Design review of a minibinder against a Thermoactinomycetaceae sulfurtransferase

The target was a sulfurtransferase from Thermoactinomycetaceae, or possibly one domain of it, with this sequence: MIENQAKYHISAEEFAQKFQKRELGHAQLIDVREPEEWEVYHLRDSQLIPLASLPTCVSKLDPKKPIYLFCAHGIRSLHAANFLLSQGFKDVINVDGGLAEVSIYLEENGEK

Its site combined helices and loops and was rich in glutamate. The starting design was a helical minibinder of 83 residues: RREEIFEARRRQLRRQGMSPEEQIRFLIREIGYEIRVGRRAYRAMRRNGGDPEVIASFARRIRNAFSDLSYLMEVYREVLAEQ

Structure prediction before any mutation:
């Protein structure tokens, strides 16, 4: 399991810093929450792929680019990360603490 | 006591004629408003050097709102499965 492997994790603080500095343009930002949560608040330039839909949406992901996975608190997205690794993806990063923590560290709205 | 709070709120909405699905959608929108207002206040206080204890209380409220939203999504899935 990737829980103890640092390379598959980024802190919410570091993620927020990279995000607001626009340093993630090379990466795929994948929100694994539900559409109703997305409508309430979501990060600009992110893609919504609910966790339950991920197995049928793997072809939408580019395995050559980094994939950052997040949800509300970082638990659902960790499951998504493990799944993508089982599918042969290599550069998969869980955002620890999820949007709850990322939103605390962002100095901007984050939606646009 | 999250369950108790939201079940009491849902009973009020049911008495107003809302279906189970309408109840959950309404509550989700209320949480969205709380997140936006709370984050706006939080950022303003951080910029202006507000009381650290007050800043921390807003951070806790924001975290709780995301947890409330996650809880409401669990309830929503149960409502849909019962149809």
């Amino acid at each position: 399991m990737i829980e103890n492997q640092a390379k598959y994790h980024i802190s919410a603080e570091e993620f927020a810093q990279k995000f607001q500095k626009r340093e993630l343009g090379h990466a795929q930002l994948i929100d694994v929450r539900e559409p109703e949560e997305w409508e309430v608040y979501h990060l600009r330039d992110s893609q919504l792929i609910p966790l339950a839909s991920l197995p049928t949406c793997v072809s939408k992901l580019d395995p050559k680019k980094p994939i950052y996975l997040f949800c509300a608190h970082g638990i659902r997205s960790l499951h998504a990360a493990n799944f993508l690794l089982s599918q042969g993806f290599k550069d998969v990063i869980n955002v620890d603490g999820g949007l709850a923590e990322v939103s605390i560290y962002l100095e901007e709205n984050g939606e646009k | 006591r999250r369950e108790e709070i939201f079940e009491a709120r849902r009973r009020q909405l049911r008495r107003q004629g809302m279906s189970p699905e309408e109840q959950i959608r309404f509550l989700i929108r209320e949480i969205g408003y709380e997140i936006r207002v709370g984050r706006r206040a939080y950022r303003a206080m951080r910029r202006n050097g507000g009381d650290p204890e007050v800043i921390a209380s807003f951070a806790r409220r924001i975290r709780n709102a995301f947890s409330d939203l996650s809880y409401l999504m669990e309830v929503y899935r149960e409502v849909l499965a019962e149809q």

Binder helix 2 lay against the target's Tyr41 and the stretch from Ser103 to Asn109, while helix 3 ran from the target's Ile104 past Leu99 and His73 to Glu34, Glu36 and Glu37. All structures and outcomes here were computed, not measured.

With serine in place of Gly32 on binder helix 2, the complex was predicted to be about as stable as before. Glycine had only grazed the target's Val40, and serine found no lasting partner, although the binder adopted a different pose. The starting design remained the parent, the best design so far.

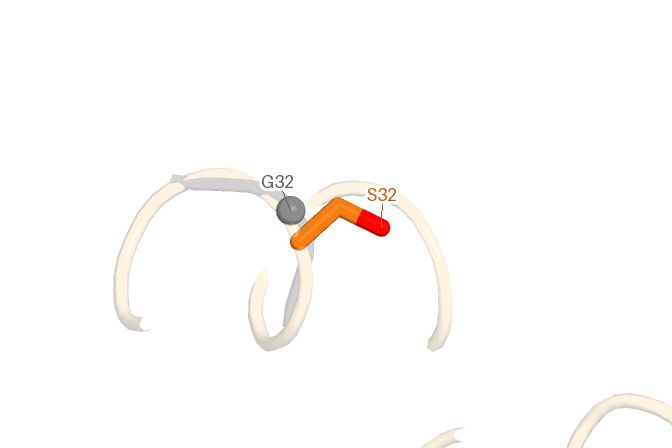
Serine in place of Gly32, with the old binder overlaid on the new pose, the old residue gray, the new orange, and no target residue (blue in close-ups) near enough to draw. Dashes in these pictures mark polar contacts in a single prediction; a bond that most other predictions lack is treated as absent in the text.

With glutamate in place of Ser57 on helix 3, the target was engaged about as well in the model as by the parent. Neither side chain made steady contact with it. Binder Phe66 gained packing against the target's Tyr41, but the mutation was not kept.

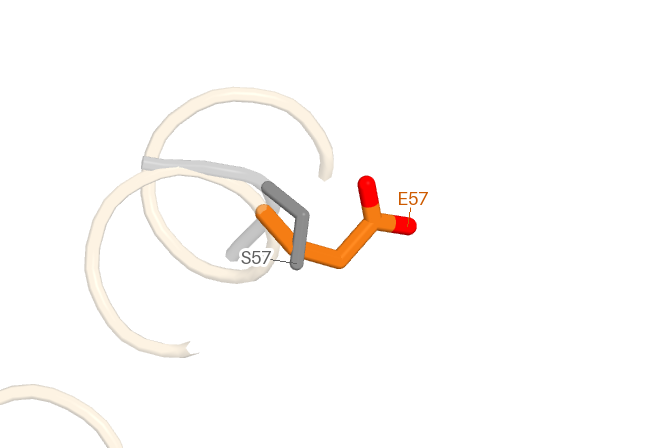
Glutamate in place of Ser57, with no target residue near enough to draw.

When it came to leucine in place of Ala59 on helix 3, predicted binding got worse. Leucine rested against the target's Ile104, which alanine had only brushed, but binder Arg39 traded its backbone hydrogen bonds to the target's Glu108 and Asn109 for other contacts along that loop. The extra bulk may have shifted the neighboring interface, and alanine stayed.

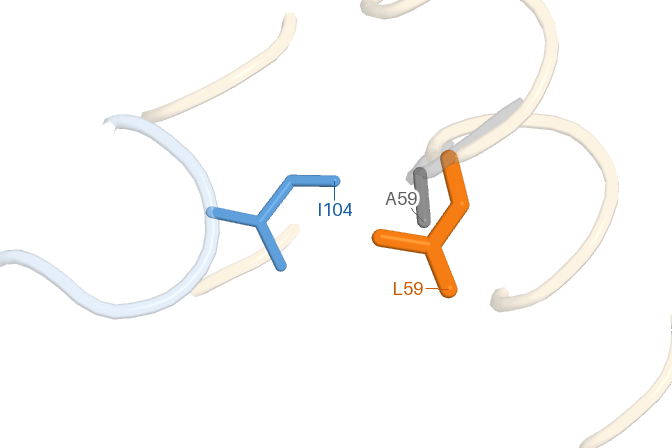
Leucine in place of Ala59, beside the target's Ile104.

The next mutant carried asparagine in place of Arg36 on helix 2, and its computed affinity increased relative to the parent. Arginine had skimmed the target's Val40 and asparagine made no steady contact, so local contacts did not explain the gain. Elsewhere, binder Arg39 and Arg43 formed salt bridges with the target's Glu111, while some hydrogen bonds to the target backbone disappeared. This mutant became the parent.

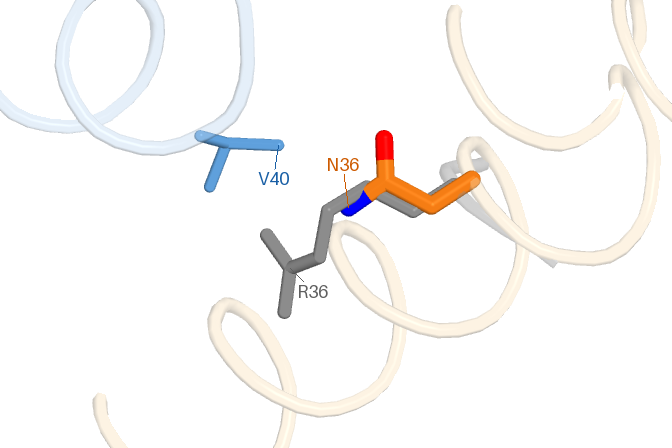
Asparagine in place of Arg36, near the target's Val40.

Modeling suggested that, with tryptophan in place of Phe66 on helix 3, the binder roughly retained its affinity. The indole kept the packing against the target's Tyr41, Leu99 and Ala100, reached Ala72 and hydrogen-bonded to Ser103. However, binder Arg39 and Arg43 lost their salt bridges to the target's Glu111, perhaps offsetting those gains. The parent was unchanged.

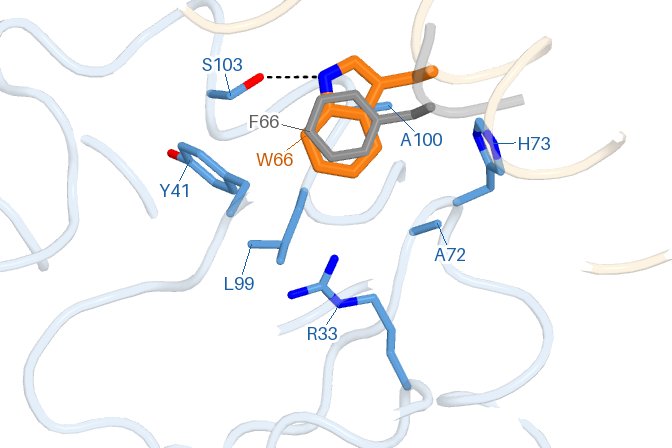
Tryptophan in place of Phe66, among target residues including Tyr41, Ala72, Leu99, Ala100 and Ser103.

Given arginine in place of Tyr42 on helix 2, the complex was expected to be about as stable as before. Ring packing against the target's Ile104 gave way to a hydrogen bond with that residue's backbone, apparently an even exchange. Tyrosine stayed.

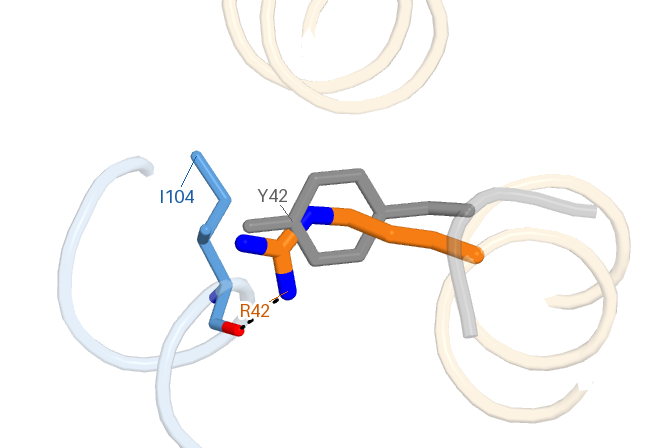
Arginine in place of Tyr42, beside the target's Ile104.

With phenylalanine in place of Arg39 on helix 2, the target was predicted to be engaged worse than by the parent. The ring still lay against the target's Tyr41 and Ser103, but could not reproduce arginine's hydrogen bond to the Ser103 backbone or its salt bridge to Glu111. Binder Arg43 also lost its bridge to that glutamate, and binder Phe66 parted from the target's Ser103, suggesting that the rigid ring disturbed its neighbors. The mutation was dropped.

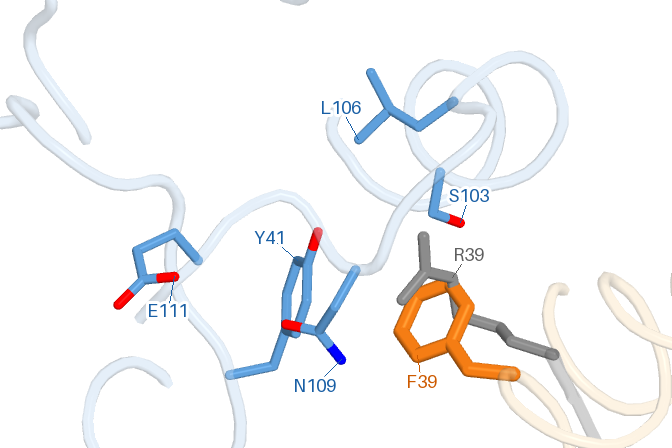
Phenylalanine in place of Arg39, with target residues including Tyr41, Ser103 and Glu111.

As for leucine in place of Arg39, modeled binding got better. Leucine also gave up arginine's polar contacts and nestled against the target's Tyr41 and Ser103. This time binder Arg43 kept its salt bridge, hydrogen-bonded to the target's Ser103 backbone and leaned on Leu106, while binder Asn36 bonded to the target's Val40 backbone. A smaller aliphatic side chain probably covered this surface while leaving its neighbors room. This mutant became the parent.

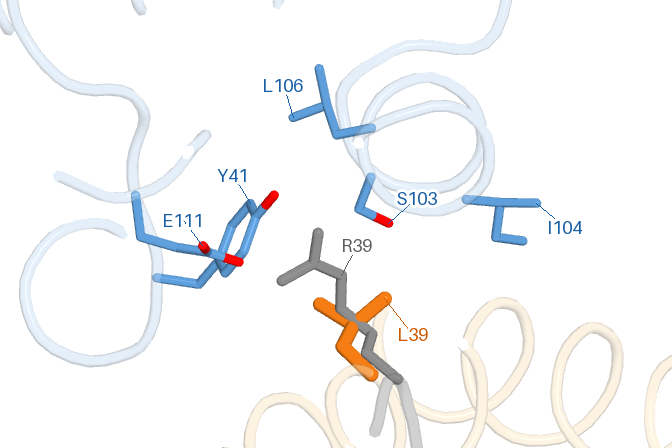
Leucine in place of Arg39, with target residues including Tyr41, Ser103 and Leu106.

For the mutant with valine in place of Phe66, computed affinity roughly matched the parent's. Valine held none of the ring's contacts with the target's Tyr41, Leu99, Ala100 and Ser103, so the contacts did not explain the tie. The pose also changed, making this weak evidence that the original pose could spare the ring. Valine was not adopted.

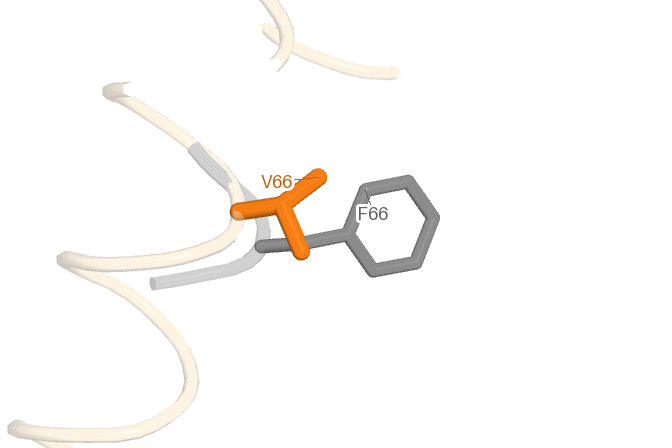
Valine in place of Phe66, with the old binder overlaid on the new pose and no target residue near enough to draw.

Modeling indicated that, with lysine in place of Arg43 on helix 2, the binder kept about the same affinity. Lysine preserved the backbone hydrogen bonds to the target's Ser103 and Leu106 and the packing from Leu106 to Glu108, but lost the Glu111 salt bridge. That bridge therefore seemed dispensable here, although arginine stayed.

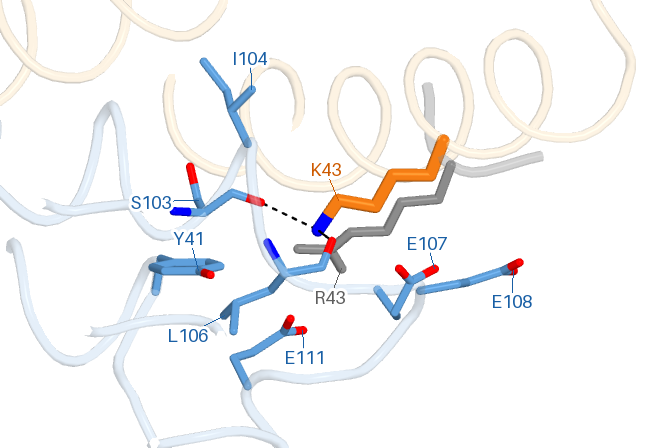
Lysine in place of Arg43, with target residues including Ser103, Leu106, Glu107, Glu108 and Glu111.

When the parent, now carrying Leu39, acquired tryptophan in place of Phe66, the complex was predicted to be more stable. The indole again covered the target's Tyr41, Leu99 and Ala100 and hydrogen-bonded to Ser103, which a phenyl ring cannot do. As before, binder Ser70 and Tyr76 gained hydrogen bonds to the target's His73 and Glu36, respectively. This time Arg43 kept its hold on the target loop, so the benefit may have depended on how helix 2 sat with leucine at position 39. This mutant became the parent.

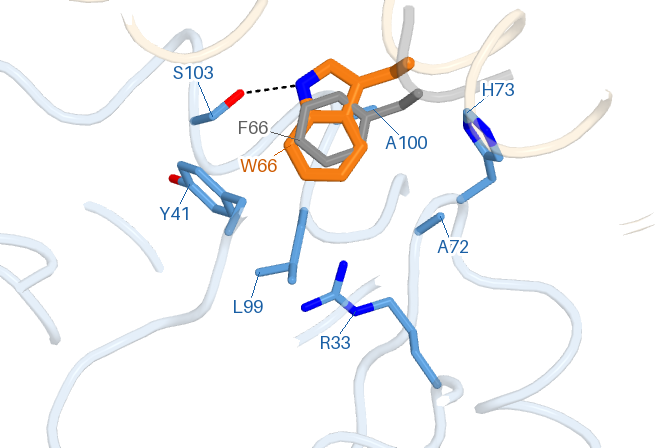
Tryptophan in place of Phe66, with target residues including Tyr41, His73, Leu99, Ala100 and Ser103.

With tyrosine in place of Leu39, the target was engaged far worse in the model than by the parent. Tyrosine left the target's Tyr41 and lay against Ser103 and Ile104, while binder Arg43 lost its links to the target's Ser103 backbone and Glu111. As with phenylalanine, an aromatic ring seemed to fit this position poorly. Leucine stayed.

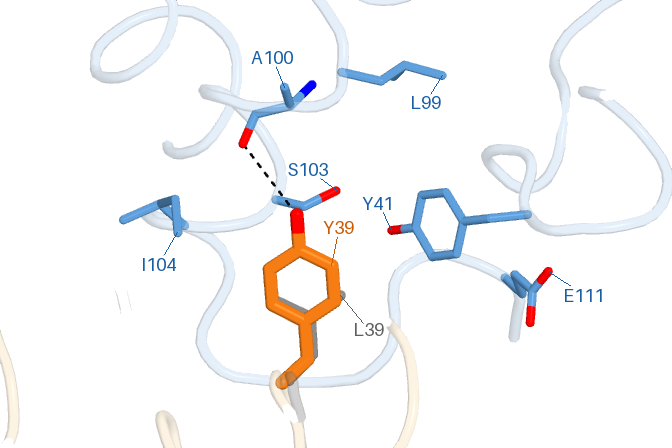
Tyrosine in place of Leu39, with target residues including Tyr41, Ser103, Ile104 and Glu111.

When it came to tyrosine in place of Met73 on helix 3, predicted binding got much worse. Methionine had stretched across the target's Glu34, Glu36 and Glu37, whereas tyrosine gained a hydrogen bond to Glu34 but lost contact with Glu36. A flexible chain probably followed the aliphatic parts of these glutamates better than a flat ring could. Methionine was retained.

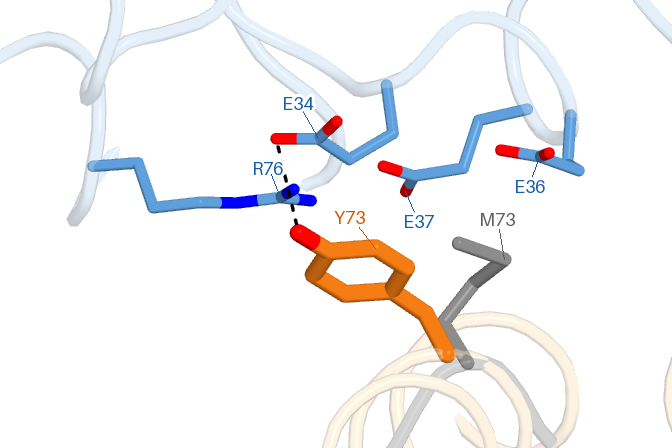
Tyrosine in place of Met73, with the target's Glu34, Glu36, Glu37 and Arg76.

The mutant with asparagine in place of Arg63 on helix 3 had a computed affinity close to the parent's. The shorter side chain gave up the salt bridge to the target's Glu101 and only brushed Ala100 and Ile104. That charge pair apparently contributed little, as is common where water competes for the charges. The parent stood.

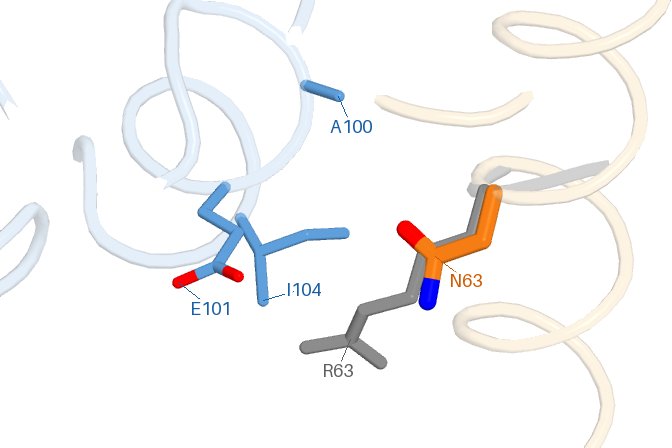
Asparagine in place of Arg63, with the target's Ala100, Glu101 and Ile104.

Modeling suggested that the binder largely retained its affinity with asparagine in place of Ser67 on helix 3. Both small polar side chains made only glancing contact with the target's His73, and serine stayed.

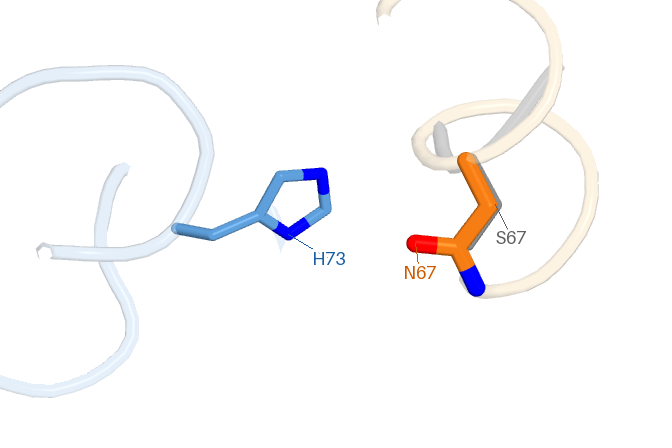
Asparagine in place of Ser67, near the target's His73.

Given asparagine in place of Tyr76 on helix 3, the complex was expected to be about as stable as before. Tyrosine had lain against the target's Glu36 and hydrogen-bonded to it, while asparagine scarcely reached it, suggesting that this contact mattered little. The mutation was not kept.

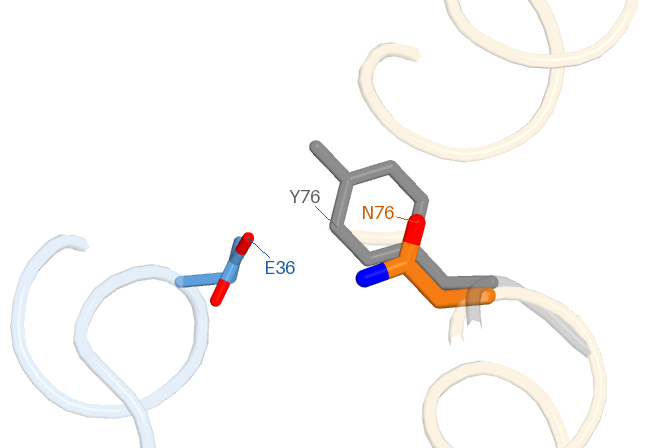
Asparagine in place of Tyr76, near the target's Glu36.

The best design carried asparagine in place of Arg36, leucine in place of Arg39 and tryptophan in place of Phe66. It was predicted to bind far better than the start, and its interface was modeled with confidence. Its sequence was: RREEIFEARRRQLRRQGMSPEEQIRFLIREIGYEINVGLRAYRAMRRNGGDPEVIASFARRIRNAWSDLSYLMEVYREVLAEQ

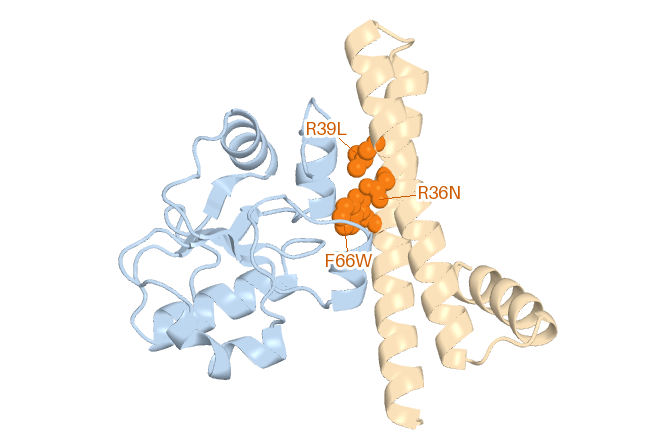
The whole final complex, with the target pale blue, the binder pale orange and the side chains that differ from the start as orange spheres.

Overall, the predictions favored an interface carried by binder positions 39, 66 and 73. Position 39 did best with aliphatic leucine against the target's Tyr41 and Ser103. Alongside that leucine, position 66 did best with tryptophan, a broad ring that covered the target's Tyr41, Leu99 and Ala100 and could hydrogen-bond to Ser103. Position 73 preferred flexible methionine across the target's Glu34, Glu36 and Glu37. Around these, neutral asparagine was favored over arginine at 36, and either arginine or lysine at 43 could bond to the target backbone. Positions 32, 42, 57, 63, 67 and 76 tolerated the mutation tried at each. The predictions argued against aromatic rings at 39, tyrosine at 73 and leucine at 59, and, acidic as the site was, they appeared to reward side-chain fit more than individual salt bridges.